The target was the YlqD protein from Bacillaceae.

Target sequence: MKCIRKASVKHVLTSTKRAELTRSFEEEKVQLEREIKQLEFQYHHAQKKTPSQMVPSLKEKFDHEINRRQEKQQSLQFKMDQLNHLTEGSELFFEMTDVLIDVEVGSKWVSAENALTIVVKDGVVHEIRESENRET

Starting binder sequence: GVTVEELLAVVDRAAAAGDSSVQAAAALLAFMIERNGGRESPYSEDEIAEIKRRLAARLREHGYTEGQARFVSNTAMELRGSEDAYQLFLRR

Computed backbone of the complex, before any changes:
């Protein structure tokens, strides 16, 4: 009998994975800087063509969009700093997924809260761990 | 669980140490993870809003900008000490 069970998918932080994450973060950093500069330019251009009584509303709209990007810059810096503190070989939680398992008379029953752990290393399933029992 | 007073104390210590907003967010997260064993703190939506307001206000009292205060308070309450949420946050 097939049953659905939850699995926690974790990825090993290899040097390859670290380089991938670092490159992705640096690319996002450059894009955010570009977007802020584009918004500042667009504001100055639009301001010159806007009646003076409407400029405060225009400024508020552009400030909102710039502030969103600045918050993303802080979040990105936090992620980059935290990545630097992670040791190689660390397991990074990636997602929860569903897996099919065979259940029959004699099968070990695992409590409902215990997900399998699937460890992926450089695109390959490296390990599958049964959950630990949680003693009360 | 973790009370807002305990979180405010973490903010006060981070500010006294001269921590950046990024460092203050990390300190709050580390404190919450330790206290909850990596599980999410159970707050209602009203509690989340109030904790955000109080954290942001305290950060501004210490001289953090409004944007910095918003970043720290939002990050702390989005993650709520959940290690899984923290790792997803890093991946995003």

All structures and effects on binding described here were computed predictions, not measurements.

The double mutant Q87A/R91A was a poorer predicted binder than the starting design. It cut two long polar side chains in the binder's fifth helix down to methyl groups. Neither design could be placed reliably on the target, so the decline could not be traced to a contact.

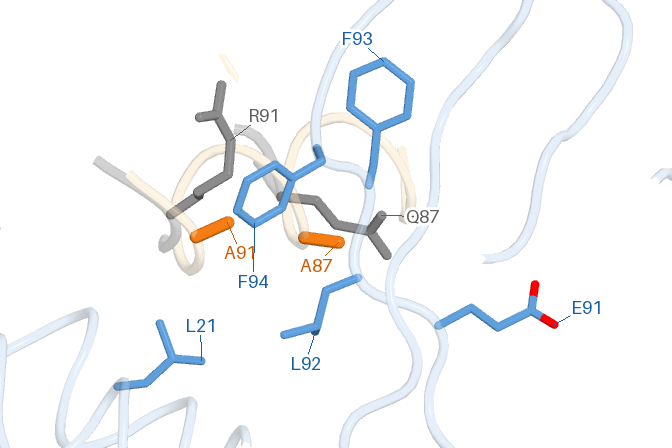
Q87A and R91A, with old side chains in gray, new ones in orange, and target residues, including L92, F93 and F94, in blue. Here and below, any dashes link polar atoms that lie close in one sampled model; the text goes by what most predictions agree on, which may be fewer bonds.

Combining R70F in helix 4 with F89Y in helix 5 also lowered predicted affinity. One mutation exchanged a positive charge for an aromatic ring, and the other added a hydroxyl to an existing ring. The binding mode remained uncertain, and neither could be singled out.

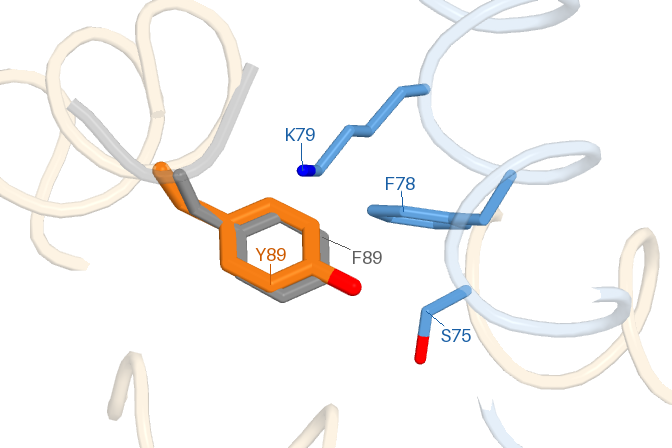
F89Y, shown with target residues S75, F78 and K79.

V22L with F89R was predicted to bind worse than the start, which remained the running best. The pair enlarged an aliphatic side chain in helix 2 and replaced a ring with a charge in helix 5, again without a dependable complex to interpret.

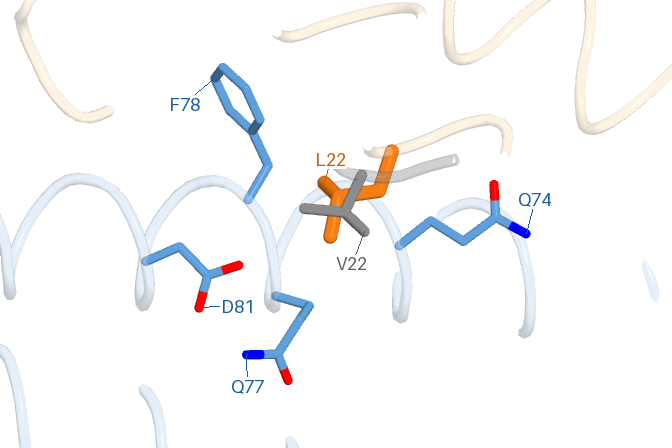
V22L, shown with target residues Q74, Q77, F78 and D81.

The G67S/L88A mutant was a better predicted binder and became the running best. The binder now took up a defined position. In helix 4, its S67 lay against target N67 and hydrogen-bonded to target Q74 through both side chain and backbone, while A88 in helix 5 rested on target F93. The new hydroxyl may have helped, or the smaller alanine may have allowed a closer approach; this mutant alone could not distinguish the two.

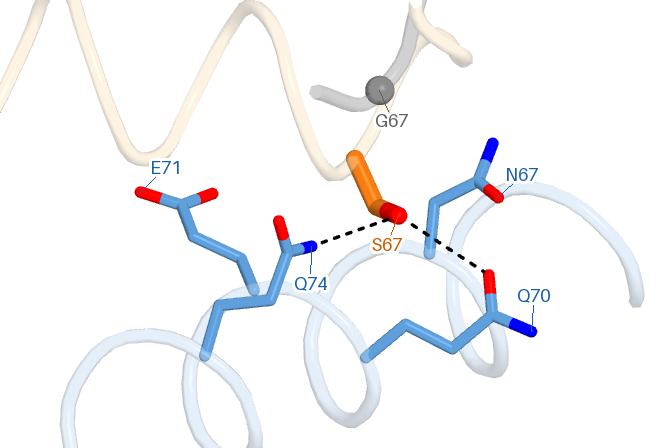
G67S beside target residues N67, Q70, E71 and Q74.

On this background, F89Y alone left predicted affinity about the same and was not kept. Like phenylalanine, tyrosine lay against F78 and K79 on a target helix, and its hydroxyl added a hydrogen bond to target S75. Binder R91, however, lost contact with target L92, which may have offset any gain.

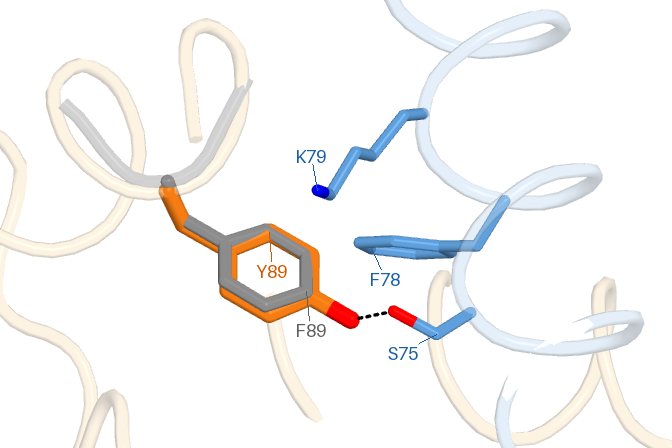
F89Y beside target residues S75, F78 and K79.

D84Y, in helix 5, was predicted to be very harmful. The aspartate had only grazed target F93, yet with tyrosine in its place the binder no longer had a well-defined position. The bulky ring may not have fitted, or the lost charge may have mattered more than so light a contact suggested.

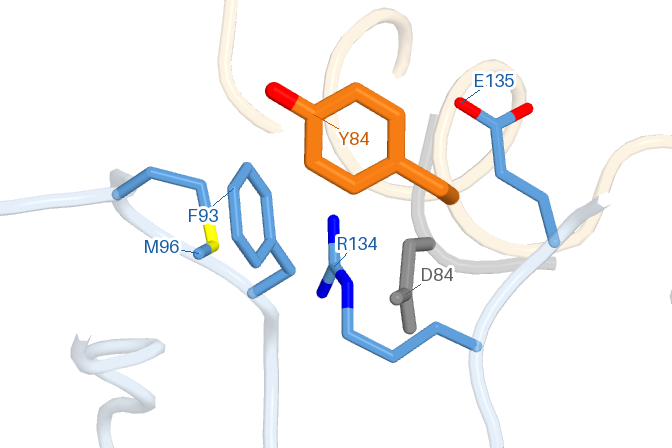
D84Y with target residues F93, M96, R134 and E135.

With L29V in helix 2, predicted affinity was much higher, and the mutation was carried forward. The contacts did not explain the gain: leucine and valine each merely brushed target F78, and binder A88 ceased to rest on target F93. One possibility is that the shorter side chain changed how the binder's own helices settled together.

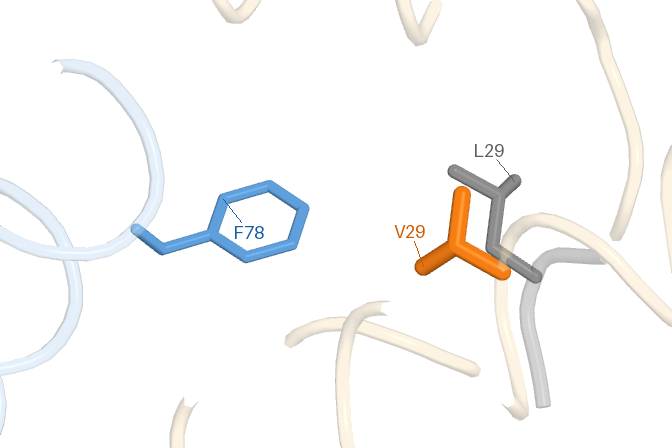
L29V beside target residue F78.

Together, N74H and D84V made a far poorer predicted binder. In the running best, binder N74 in helix 4 had skimmed target E71, and binder D84 had come to lie against target F93. The mutant could not be positioned with any certainty. As with D84Y, the acid at position 84 had been removed, although the histidine might equally have been responsible.

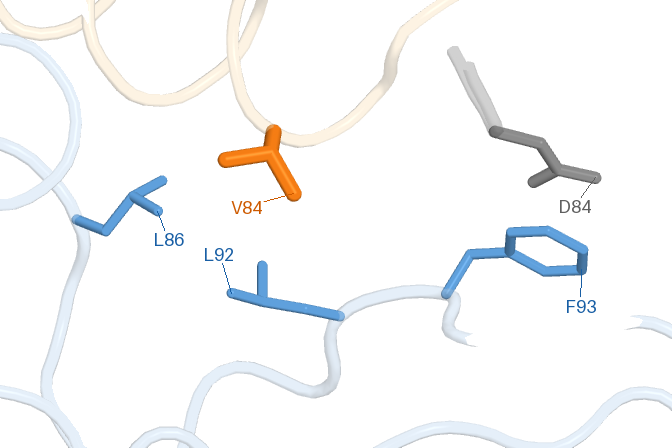
D84V, laid onto the earlier design's pose, with target residues L86, L92 and F93.

R91L, in helix 5, was predicted to be helpful and joined the running best. Arginine had leaned on target F94, whereas leucine contacted H11, L92 and F94, all in the target's strands. A branched hydrocarbon probably suited this largely nonpolar patch better than a charged group did. Elsewhere, binder V22, V29 and A88 gained packing against target Q74, F78 and F94, respectively, while the backbone of binder R92 lost a hydrogen bond to target K79.

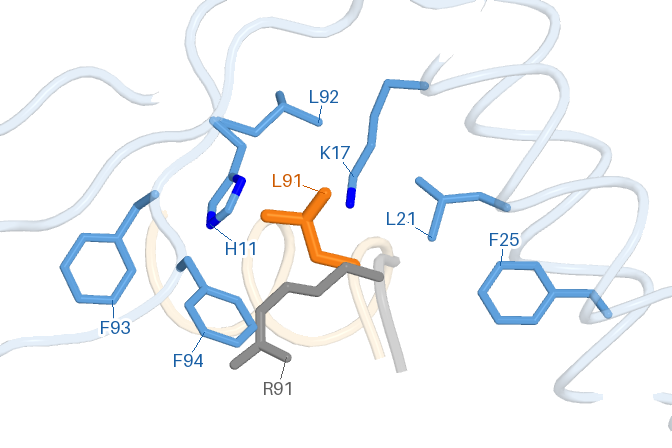
R91L among target residues including H11, L92, F93 and F94.

The E66L/N74Y mutant was predicted to bind much worse than the running best. Both positions lay in helix 4, at the fringe of the interface, where binder E66 had only just reached target N67 and binder N74 had only just reached target E71. With leucine and tyrosine in their places, no reliable complex emerged, so contacts could not account for the loss. This was the second steep decline involving a ring at binder position 74, but on both occasions another mutation could have been the cause.

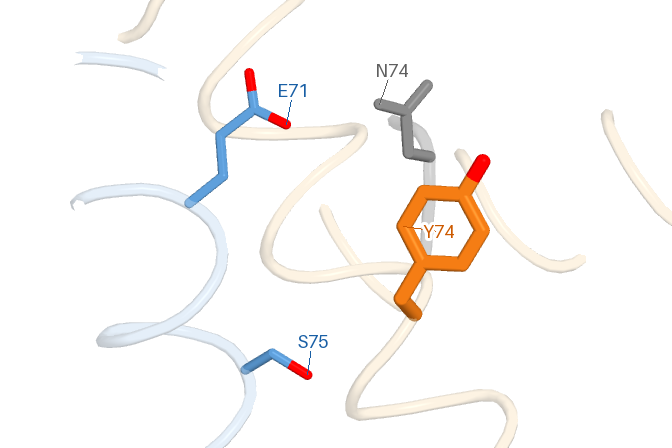
N74Y, laid onto the earlier design's pose, with target residues E71 and S75.

The reversion S67G was predicted to be harmless, and serine was retained. Glycine gave up the serine's packing against target N67 and its hydrogen bond, by then made to target Q70, leaving only a faint contact with target Q74. Binder F71 also lost touch with target E71. These interactions thus seemed dispensable, suggesting that L88A had mattered more in the earlier pair, though the background had since changed.

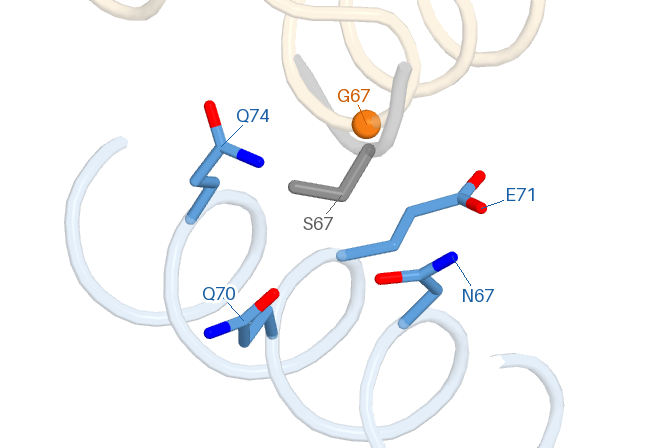
S67G beside target residues N67, Q70, E71 and Q74.

Q68M, at the next position of helix 4, left predicted affinity essentially unchanged and was not adopted. Glutamine had made only glancing contact with target Q74, whereas methionine settled against it. Laying a nonpolar side chain on a polar amide probably offered little reward, even though the contact was closer.

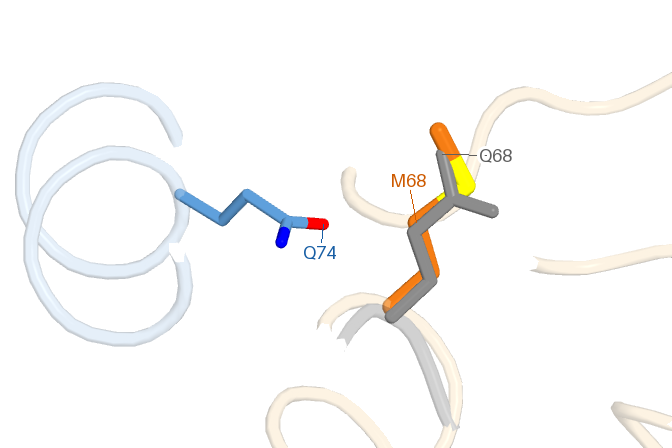
Q68M beside target residue Q74.

With Q87I in helix 5, predicted affinity was lower. Glutamine had lain against target L92 and F93 while its amide hydrogen-bonded to the backbone of F93. Isoleucine kept the packing but had no polar group to make that bond, and the neighboring backbone-to-backbone bond between binder A88 and target F93 disappeared as well. Binder L90 gained a contact with target F78, but binder V22 and V29 lost their packing against target Q74 and F78, respectively. Although this target strand carried hydrophobic side chains, its backbone appeared to need hydrogen-bonding partners, and glutamine could serve both needs.

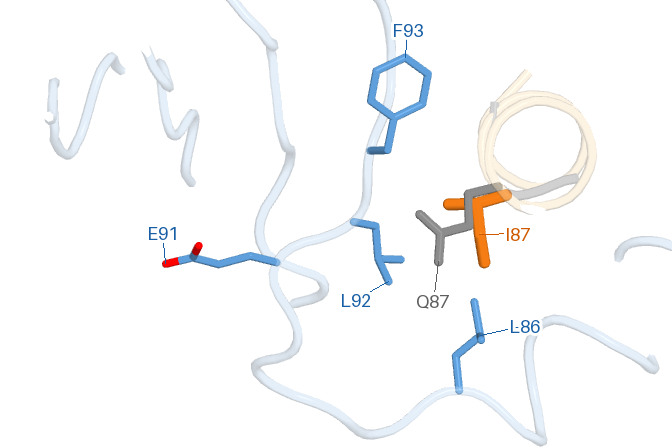
Q87I with target residues L86, E91, L92 and F93.

Pairing L90V with R92F gave a poorer predicted binder. In helix 5, leucine had spanned target K79, Q82 and L83; the shorter valine kept L83 and reached L86 but released the other two. In the loop that followed, binder R92 had rested on target F94 and hydrogen-bonded to its backbone. Phenylalanine preserved that packing and lost the bond, although its own backbone made one to target K79. Also gone were the backbone bond from binder F89 to target K79 and the contacts of binder F71 and L91 with target E71 and H11, respectively. Either the reduced reach at position 90 or the missing donor at position 92 might have explained the decline.

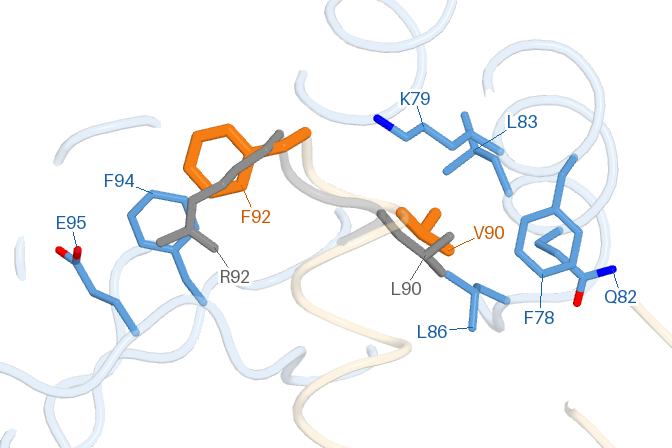
L90V and R92F among target residues including K79, Q82, L83, L86 and F94.

V22L on its own was predicted to bind about as well as the running best, which kept its valine. Both side chains extended from helix 2 to target Q77 and F78, but leucine no longer met target Q74. Binder V29 and Y86 lost their packing against target F78, and binder S67 lost its hydrogen bond to target Q70. The site seemed to accept either aliphatic residue, perhaps because the larger leucine made up for what its neighbors gave away.

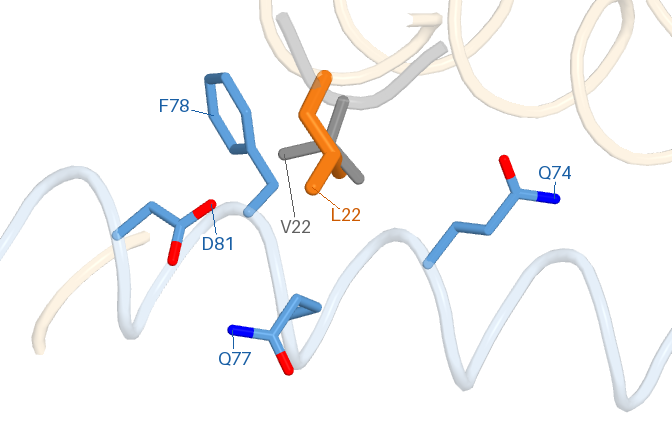
V22L beside target residues Q74, Q77, F78 and D81.

D84E was predicted to be neutral and was not carried forward. Glutamate stayed against target F93 and, being one methylene longer, formed a salt bridge with target R134. Ion pairs at a protein surface often yield little because both charges must shed water, which may have applied here. The contrast with the tyrosine and valine mutants was consistent with a preference for an acidic, or at least strongly polar, side chain at this position.

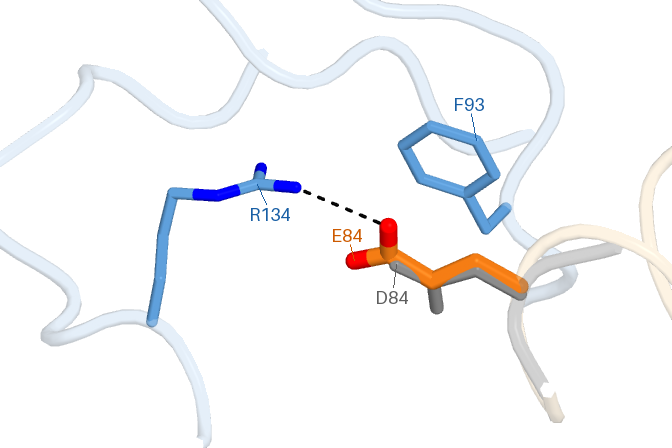
D84E with target residues F93 and R134.

S21L, in helix 2, made no appreciable difference to predicted affinity, and serine stayed. A hydrogen bond to target Q74 was exchanged for packing against the same residue. The adjacent binder V22 traded its contacts with target Q74 and Q77 for one with target D81, and binder V29 eased away from target F78. This part of the interface apparently could rearrange at little cost, with no strict need for the serine hydroxyl.

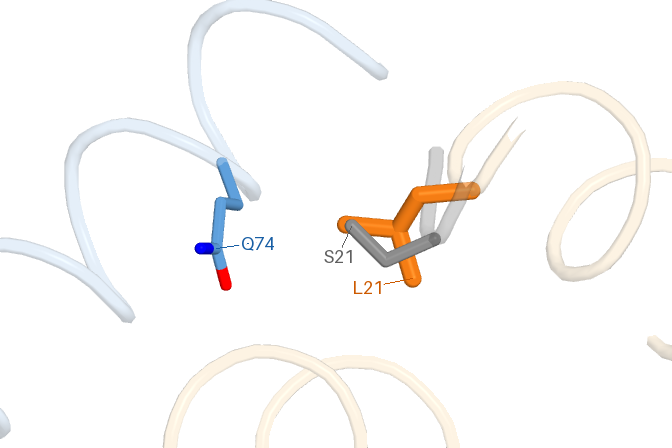
S21L beside target residue Q74.

The Q87M/F89V mutant had much lower predicted affinity. Methionine lay against target L86 and L92, losing both the packing and the hydrogen bond that glutamine had made with target F93. As with Q87I, the backbone bond between binder A88 and target F93 went too. Valine at position 89 still touched target K79 but lacked the backbone hydrogen bond to it and the aromatic contact with target F78. In helix 4, binder S67 and F71 lost their links to target Q70 and E71, respectively. New packing by binder A88 against target F93, and by binder L90 against target F25 and L92, did not compensate. The size of the loss may have reflected a loosened hold on the target's strand and helix at once, though the share of each mutation was unknown.

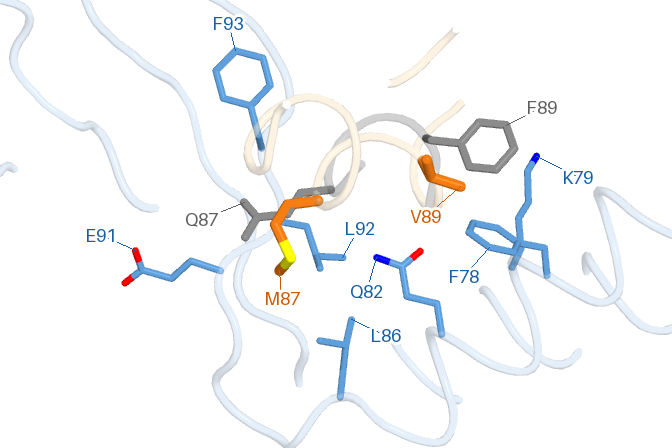
Q87M and F89V among target residues including F78, K79, L86, L92 and F93.

The best design overall carried L29V, G67S, L88A and R91L, and was a far better predicted binder than the start, with a well-defined modelled interface.

Final binder sequence: GVTVEELLAVVDRAAAAGDSSVQAAAALVAFMIERNGGRESPYSEDEIAEIKRRLAARLREHGYTESQARFVSNTAMELRGSEDAYQAFLLR

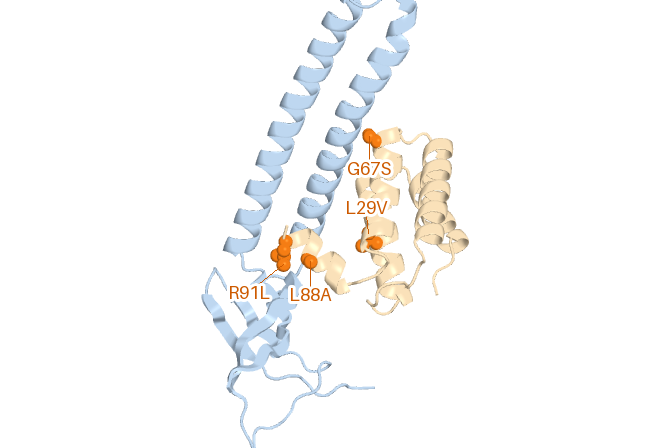
The whole final complex, with the target in pale blue, the binder in pale orange, and the side chains that differ from the start as orange spheres.

The predictions favored a binder whose fifth helix bridged two surfaces of the target: the strand bearing L92, F93 and F94, and the helical face around F78. Along the strand, they favored nonpolar packing combined with hydrogen bonds to the target's backbone. Leucine was preferred to arginine at binder position 91, and glutamine to isoleucine at position 87. A small alanine at 88 and an arginine at 92 supplied further bonds to that backbone, although neither position was varied alone. Against the target helix, the favored binder had an aromatic ring at 89, either phenylalanine or tyrosine, along with L90, Y86 and F71; the last two were never mutated. In binder helix 2, valine was strongly preferred to leucine at 29, for reasons the contacts did not reveal, while either served at 22.

Binder positions 21, 67 and 68 tolerated the alternatives tried, and an added hydrogen bond at 89 or salt bridge at 84 brought no predicted gain. The changes to avoid, by these predictions, were replacing the acid at 84 with a bulky or nonpolar residue and removing the hydrogen-bonding amide at 87. On the weaker evidence of double mutants, they also disfavored a nonaromatic residue at 89, a shorter side chain at 90, leucine at 66, and a ring at 70, 74 or 92.